# Minibinder variants against a Cyclobacteriaceae Fic/DOC family protein

Target sequence: MDWLNHFAKGLELLDDYDHENLDKKGLSKRQANYPELSDYKMVILAMRSDFESGVFGKEKDGSFESAISQITKGFGDEDFYPTLEEKAATLLYLIVKNHGFVDGNKRIAAACFLLFLQSNDLLHNSEGISIISNDALASLTLFLASSKPDEMDTVKKLVISVLNRNN

Starting binder sequence: SEERLKKLEERLKKKFGRKFKRVKKEFEEPGLSDSEKRKVNEKFDSLLLQVIRYVFEDEDDDFDGISVKEFLSLLKRVIESV

In silico complex, binder last:
Amino acid sequence: MDWLNHFAKGLELLDDYDHENLDKKGLSKRQANYPELSDYKMVILAMRSDFESGVFGKEKDGSFESAISQITKGFGDEDFYPTLEEKAATLLYLIVKNHGFVDGNKRIAAACFLLFLQSNDLLHNSEGISIISNDALASLTLFLASSKPDEMDTVKKLVISVLNRNN
Amino acid sequence: SEERLKKLEERLKKKFGRKFKRVKKEFEEPGLSDSEKRKVNEKFDSLLLQVIRYVFEDEDDDFDGISVKEFLSLLKRVIESV
Repeated sequence: MDWLNHFAKGLELLDDYDHENLDKKGLSKRQANYPELSDYKMVILAMRSDFESGVFGKEKDGSFESAISQITKGFGDEDFYPTLEEKAATLLYLIVKNHGFVDGNKRIAAACFLLFLQSNDLLHNSEGISIISNDALASLTLFLASSKPDEMDTVKKLVISVLNRNN
Repeated sequence: SEERLKKLEERLKKKFGRKFKRVKKEFEEPGLSDSEKRKVNEKFDSLLLQVIRYVFEDEDDDFDGISVKEFLSLLKRVIESV
């Protein structure tokens, strides 16, 4: 069991997932620094220049913009997603599930998630090491894409727990 | 069902068990630096992604309808069996 705890911080999360012990709340309650829609679109354009299909990043409707707007929303002085981790997890989930692009939804969701984390100083720990590998993020993104509708809260908590515990 | 999940578990052990065992042996090598441990963890993350793609992206009917919860429990047992 010790090697599992050293290998994949995500495997500790698998045990907590089974026992309903995933983190419900993020740790970072500080003011969010929201990238603008144009910042997200610039990242998507850069991905297209890396030899993607002709329809990569082509929007089907306004659901991408809705996902970005959703994480800023609240009632009165209270955000619907009060921590940076909840905002990031919700952004990743909504871009994947809204499926607002003809092609590239999972990769775009991952890239936008990383942009939000970087803009809020959550991408690297105090030693400058990324909190998540590319393959681990791809795995999380695929879990979100493959999740059933009634698993939404649980898979978002998985993302929140990864962010909380990989600092 | 439980019998279906047990069959899926055995299938994953057959296909990926040796690969997980190899990664485990690499991590257990004495005297690894922090950088070397991170490199082994990256190998583990890559292997995990291969398993997830095999289950959720391949057109294998045996895995049809599996939930993320069921898969994660099954994966934990496969990795622990190494």

The target, a Fic/DOC family protein from Cyclobacteriaceae, offered the 82-residue binder a mostly helical site in two parts. Its N-terminal stretch presented Trp3, Phe7, Leu11, Leu14 and Tyr17 beside acidic Asp15 and Asp18. A later stretch contributed Ile129, Ser133, Asp135, Leu142, Phe143, Lys148 and Glu151.

All structures and binding changes were computed, not measured. Mutations always refer to the binder.

## 1. Asp45Ile and Phe71Trp

Binder Asp45, in helix 2, hydrogen-bonded to target Ser133, and Phe71, in helix 3, rested on target Phe143. Introducing Asp45Ile and Phe71Trp greatly lowered predicted affinity. No reliable pose emerged. Isoleucine cannot make the side-chain hydrogen bond and tryptophan needs more room, so either could have been responsible.

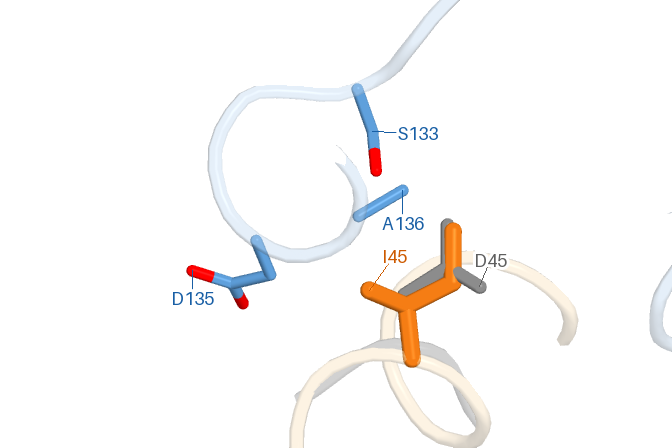
Asp45Ile overlaid on the earlier pose near target Ser133, Asp135 and Ala136, with the old side chain gray, the new one orange and target residues blue. The close-ups each come from a single predicted structure, whose polar contacts are dashed; the discussion ignores those that don't recur across predictions.

## 2. Asn41Asp and Ser46Asp

In helix 2, Asn41 grazed target His6 and Ser46 grazed target Asp135. In our computational screen, changing both to aspartate was predicted to weaken binding. Asp41 hydrogen-bonded to target His6 and touched Phe7, but Asp46 sat close to target Asp135. Repulsion between those carboxylates may have outweighed the new bond.

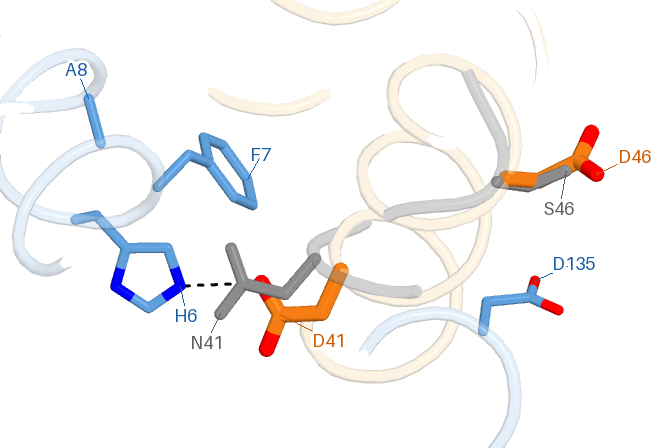
Asn41Asp and Ser46Asp with target His6, Phe7, Ala8 and Asp135.

## 3. Phe44Val, Glu57Lys and Glu80Asn

Phe44 and Glu57, in helix 2, lay against target Phe7 and Leu142 respectively, while Glu80, in helix 3, had no lasting partner. The Phe44Val, Glu57Lys and Glu80Asn variant was expected to bind more weakly than the running best. Val44 met target Ala8 instead, and neither Lys57 nor Asn80 held a contact. Reduced hydrophobic packing was a plausible cause.

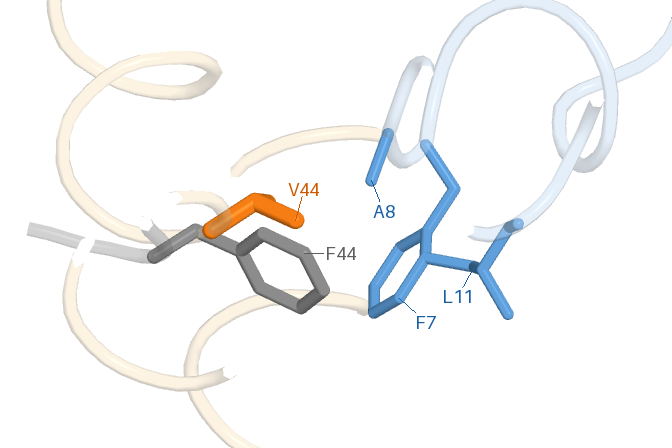
Phe44Val with target Phe7, Ala8 and Leu11.

## 4. Lys24Gln and Asp45Ala

Lys24, in helix 1, lay across target Trp3 and Phe7, and Asp45 bonded to target Ser133. Introducing Lys24Gln and Asp45Ala sharply reduced modelled affinity. Gln24 kept both aromatic partners, whereas Ala45 lost the hydrogen bond and only brushed target Asp135. This pointed to position 45, although contacts also shifted elsewhere and neither mutation was tested alone.

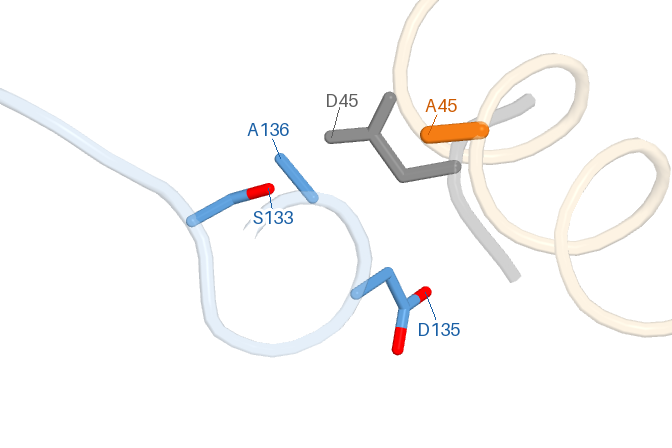
Asp45Ala with target Ser133, Asp135 and Ala136.

## 5. Phe44Leu and Leu48Arg

In helix 2, Phe44 contacted target Phe7 and Leu48 just reached target Ser139. Phe44Leu with Leu48Arg was predicted to weaken binding severely. The complex could not be modelled with confidence. Losing an aromatic ring, or bringing a long charged side chain into the interface, may have been costly.

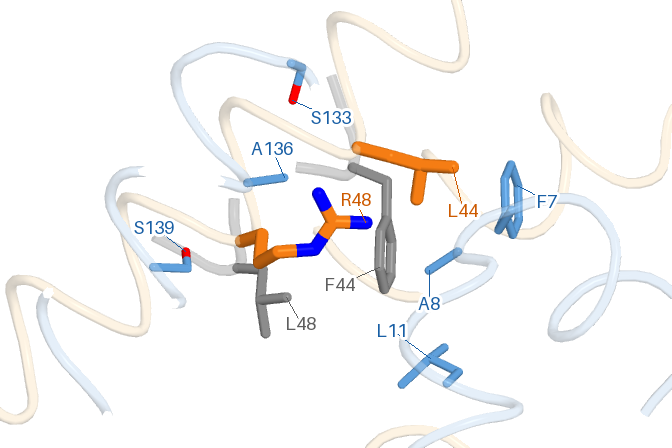
Phe44Leu and Leu48Arg overlaid on the earlier pose near target Phe7, Leu11, Ala136 and Ser139.

## 6. Val23Phe and Val68Tyr

Val23, in helix 1, touched target Phe7. Val68, in helix 3, sat against target Phe143 and Ser147, with a backbone hydrogen bond to Glu151. The Val23Phe and Val68Tyr variant was expected to bind far more weakly than the running best.

Phe23 added target Trp3, but Tyr68 retained only Phe143, and nearby binder residues Ser67, Lys69 and Leu72 all lost contacts. Tyrosine was probably too bulky for the start of helix 3 to seat properly.

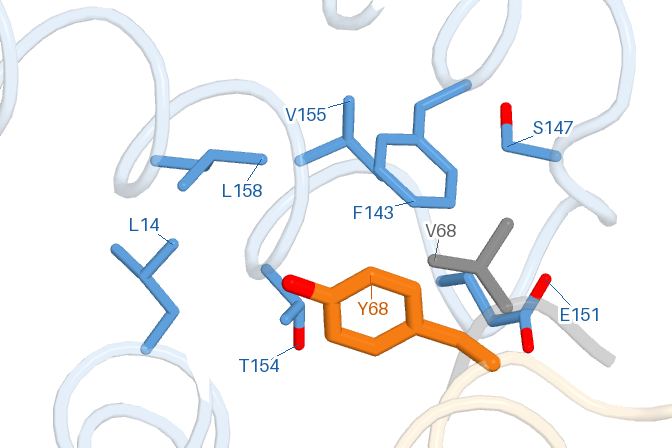
Val68Tyr with target Leu14, Phe143, Ser147, Glu151 and Val155.

## 7. Phe27Val, Val68Pro and Leu72Gln

Phe27, in helix 1, contacted target Trp3, His6 and Phe7. In helix 3, Val68 bonded to target Glu151, and Leu72 nestled among target Leu14, Tyr17 and Phe143. Introducing Phe27Val, Val68Pro and Leu72Gln greatly lowered computed affinity, leaving no dependable pose. Proline lacks a backbone NH and glutamine suits a hydrophobic cluster poorly, so both were plausible causes.

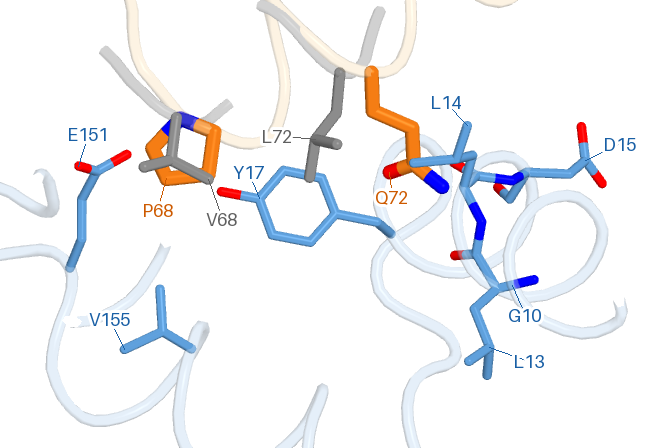
Val68Pro and Leu72Gln overlaid on the earlier pose near target Leu14, Tyr17, Glu151 and Val155.

## 8. Glu28Lys and Ser35Glu

Glu28, in helix 1, skimmed target Trp3, and Ser35, in helix 2, had no stable contact. In our screen, Glu28Lys with Ser35Glu was predicted to strengthen binding, and this design became the running best.

Neither new side chain engaged the target steadily, so their contacts did not explain the gain. Elsewhere, binder Asn41, Phe44 and Lys76 picked up target Ala8, Gly10 and Asp18 respectively, while binder Ser73 lost its hydrogen bond to Asp18.

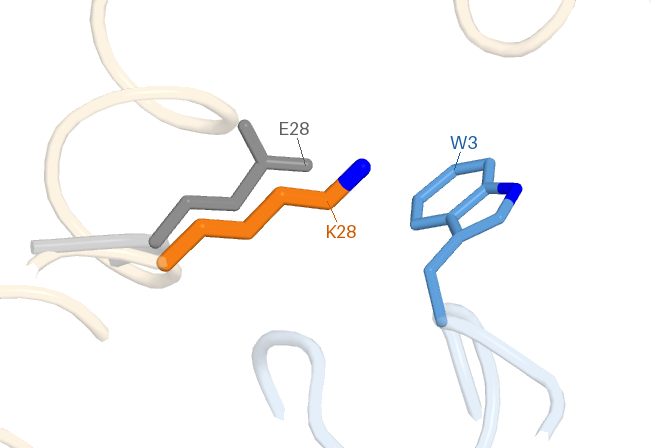
Glu28Lys near target Trp3, with the old binder overlaid on the new pose.

## 9. Lys24Arg and Phe27Val

In the new running best, Lys24 had no lasting partner and Phe27 touched target Phe7. The Lys24Arg and Phe27Val variant was expected to bind less tightly. Arg24 grazed Phe7, and Val27 contacted target Trp3, Leu4 and Phe7. However, binder Asn41 lost target Ala8, and Phe44 lost target Gly10 and Leu11. Packing near the target's N-terminus seemed to have come at the expense of helix 2.

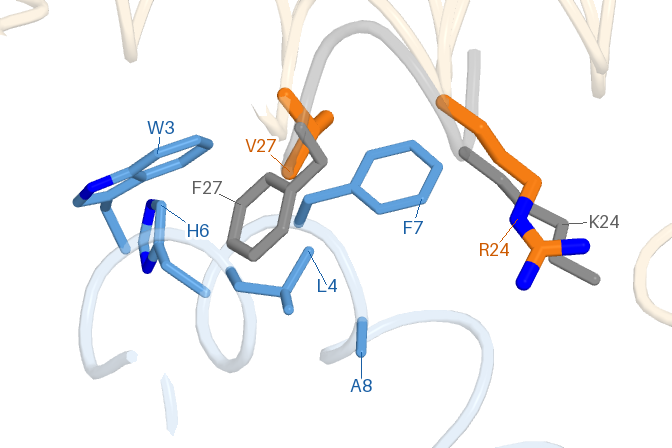
Lys24Arg and Phe27Val with target Trp3, Leu4, His6, Phe7 and Ala8.

## 10. Lys69Glu and Leu72Arg

In helix 3, Lys69 lay along target Tyr17 and made a backbone hydrogen bond to Glu151, while Leu72 bridged target Leu14, Tyr17 and Phe143. Introducing Lys69Glu and Leu72Arg cut predicted affinity steeply. The pose was uncertain, but arginine would likely bury a charge among hydrophobic residues, and glutamate could be repelled by the acidic surroundings.

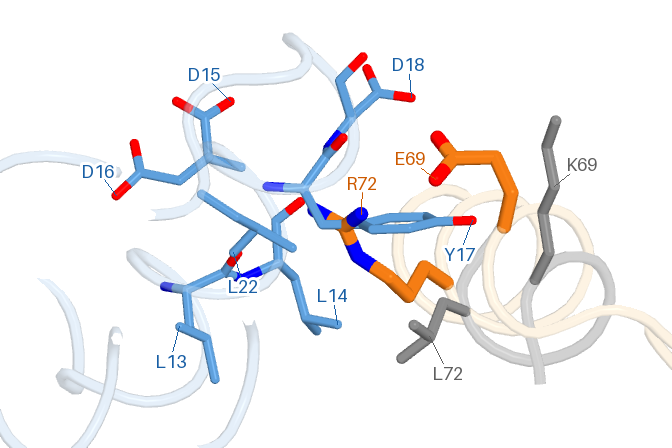
Lys69Glu and Leu72Arg overlaid on the earlier pose near target Leu14, Asp15, Tyr17 and Asp18.

## 11. Phe27Glu, Arg38Tyr and Ile79Leu

Phe27, Arg38 and Ile79, one in each helix, touched target Phe7, Ile129 and Leu11 respectively. Together, Phe27Glu, Arg38Tyr and Ile79Leu were predicted to strengthen binding, and all were carried forward.

Each position kept its partner, Leu79 also reached target Phe7, and binder Lys76 gained packing against target Asp15. Leucine's shape may have fitted the hydrophobic patch better, but no single mutation could be credited.

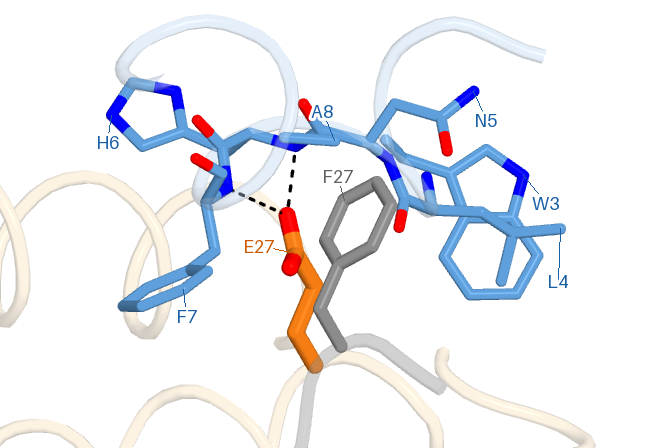
Phe27Glu with target Trp3, His6 and Phe7.

## 12. Leu32Tyr, Ser46Asn and Lys76Val

Loop residue Leu32 touched target Trp3, and Ser46 brushed target Asp135. Lys76, in helix 3, lay on target Leu14 and formed salt bridges with Asp15 and Asp18. The Leu32Tyr, Ser46Asn and Lys76Val variant was expected to bind much more weakly than the running best. It could not be placed reliably. Valine cannot form salt bridges, which probably contributed.

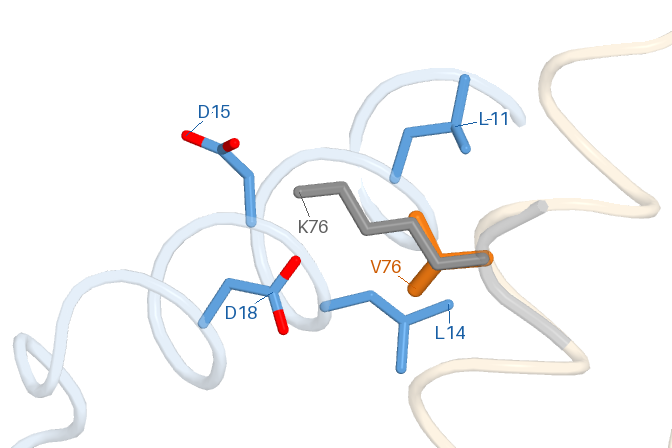
Lys76Val overlaid on the earlier pose near target Leu11, Leu14, Asp15 and Asp18.

## 13. Glu27Phe and Ile52Ser

Glu27 contacted target Phe7, and Ile52, in helix 2, rested on target Ser139, Leu142 and Phe143. Introducing Glu27Phe and Ile52Ser raised predicted affinity, giving a new running best.

Phe27 covered target His6 and Phe7. Ser52 only skimmed the old partners, but binder Asp45, Leu48 and Phe56 gained target Ala136, Ser139 and Leu142 respectively. The smaller residue may have let helix 2 settle closer, though its effect could not be separated from that of the restored ring.

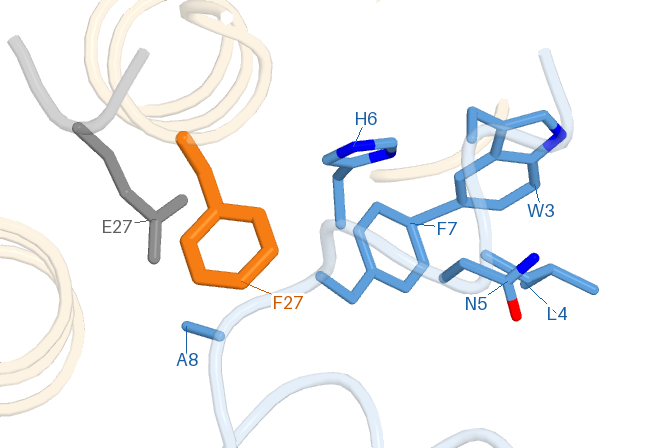
Glu27Phe with target Trp3, His6 and Phe7.

## 14. Phe27Asp, Asp45Val and Phe56Leu

Phe27 touched target His6 and Phe7, Asp45 bonded to target Ser133, and Phe56, in helix 2, spanned target Leu142, Phe143 and Ser146. In our screen, Phe27Asp, Asp45Val and Phe56Leu were predicted to weaken binding greatly. No trustworthy pose resulted. Removing the hydrogen bond along with both aromatic rings was the likely cause.

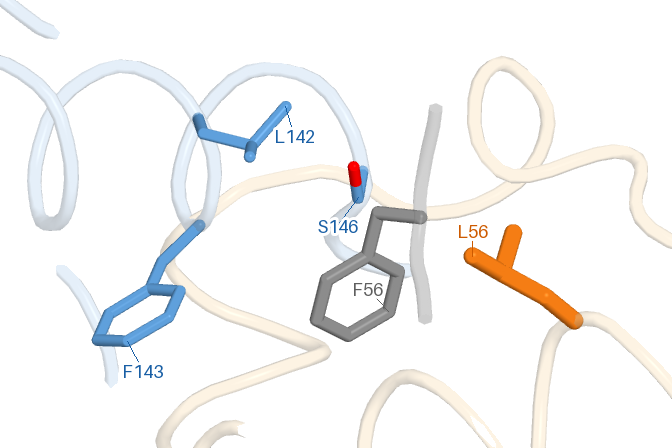
Phe56Leu overlaid on the earlier pose near target Leu142, Phe143 and Ser146.

## 15. Phe27Arg and Lys28Glu

Phe27 lay against target His6 and Phe7, while Lys28 had no regular partner. The Phe27Arg and Lys28Glu variant was expected to bind on par with the running best and was not kept. Neither new residue held a contact, suggesting that the ring at 27 and the positive charge at 28 were dispensable in this combination.

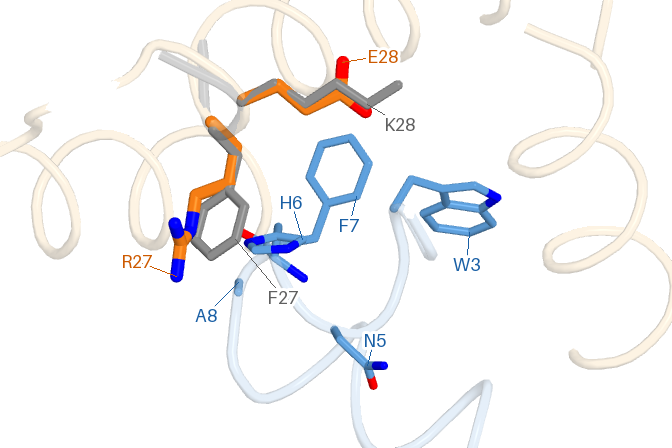
Phe27Arg and Lys28Glu with target Trp3, His6 and Phe7.

## 16. Asn41Glu, Glu57Phe and Ser67Gln

Asn41 now had no stable contact, Glu57 touched target Leu142, and loop residue Ser67 met target Lys148. Introducing Asn41Glu, Glu57Phe and Ser67Gln lowered modelled affinity drastically. Without a reliable pose, contacts could not explain the drop. All three side chains grew, so crowding was one possibility.

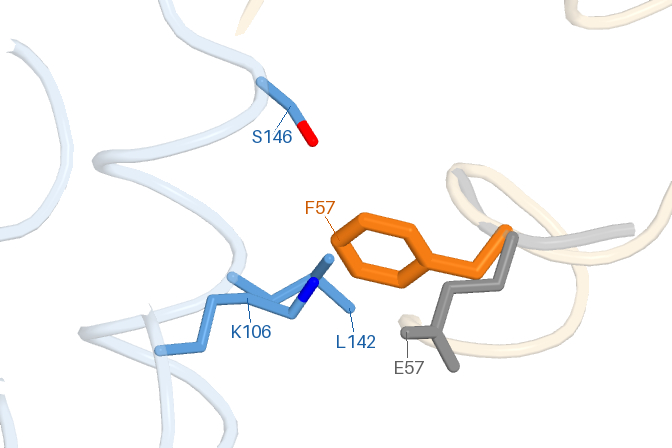
Glu57Phe overlaid on the earlier pose near target Lys106, Leu142 and Ser146.

## 17. Phe27Ile and Asp45Glu

Phe27 contacted target His6 and Phe7, while Asp45 bonded to target Ser133 and touched Ala136. Phe27Ile with Asp45Glu was predicted to leave binding about unchanged, so the running best stood. Ile27 met target His6, Ala8 and Leu11, and Glu45 preserved the Ser133 bond, although binder Lys76 lost its salt bridge to target Asp15. A carboxylate of either length appeared acceptable at 45.

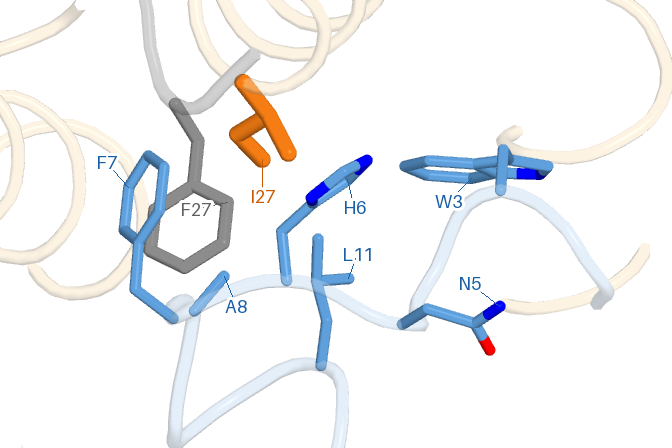
Phe27Ile with target His6, Phe7, Ala8 and Leu11.

## The best design and what the target wants

Design 13 ranked best overall, with far stronger predicted binding than the start. It carried Glu28Lys, Ser35Glu, Arg38Tyr, Ile52Ser and Ile79Leu.

Final binder sequence: SEERLKKLEERLKKKFGRKFKRVKKEFKEPGLSDEEKYKVNEKFDSLLLQVSRYVFEDEDDDFDGISVKEFLSLLKRVLESV

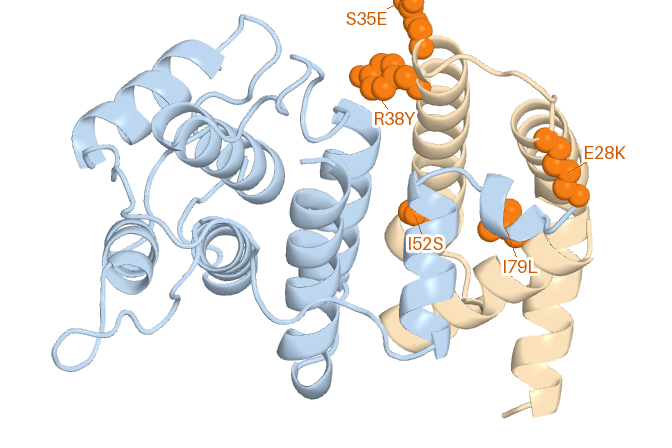
The final complex, with the target pale blue, the binder pale orange and side chains that differ from the start as orange spheres.

Because mutations came in groups, preferences at single positions were inferred. The predictions favored a hydrophobic face on binder helix 3: compact Val68, Phe71 and Leu72 around target Phe143, with Leu75 on target Leu14 and Leu79 on target Leu11. Binder Phe56 extended this face over target Leu142. They also favored a carboxylate at 45 for target Ser133, lysine at 76 for target Asp15 and Asp18, and backbone hydrogen bonds from binder Gly65, Val68 and Lys69 to target Lys148 and Glu151. Position 27 tolerated varied chemistry, and 52 accepted a small side chain.

The predictions disfavored designs with tyrosine or proline at 68, polar or charged residues at 72, nonpolar residues at 45 or 76, arginine at 48, or an acid at 46 beside target Asp135. Designs that shrank Phe44 or Phe56, or replaced Glu57, also ranked lower.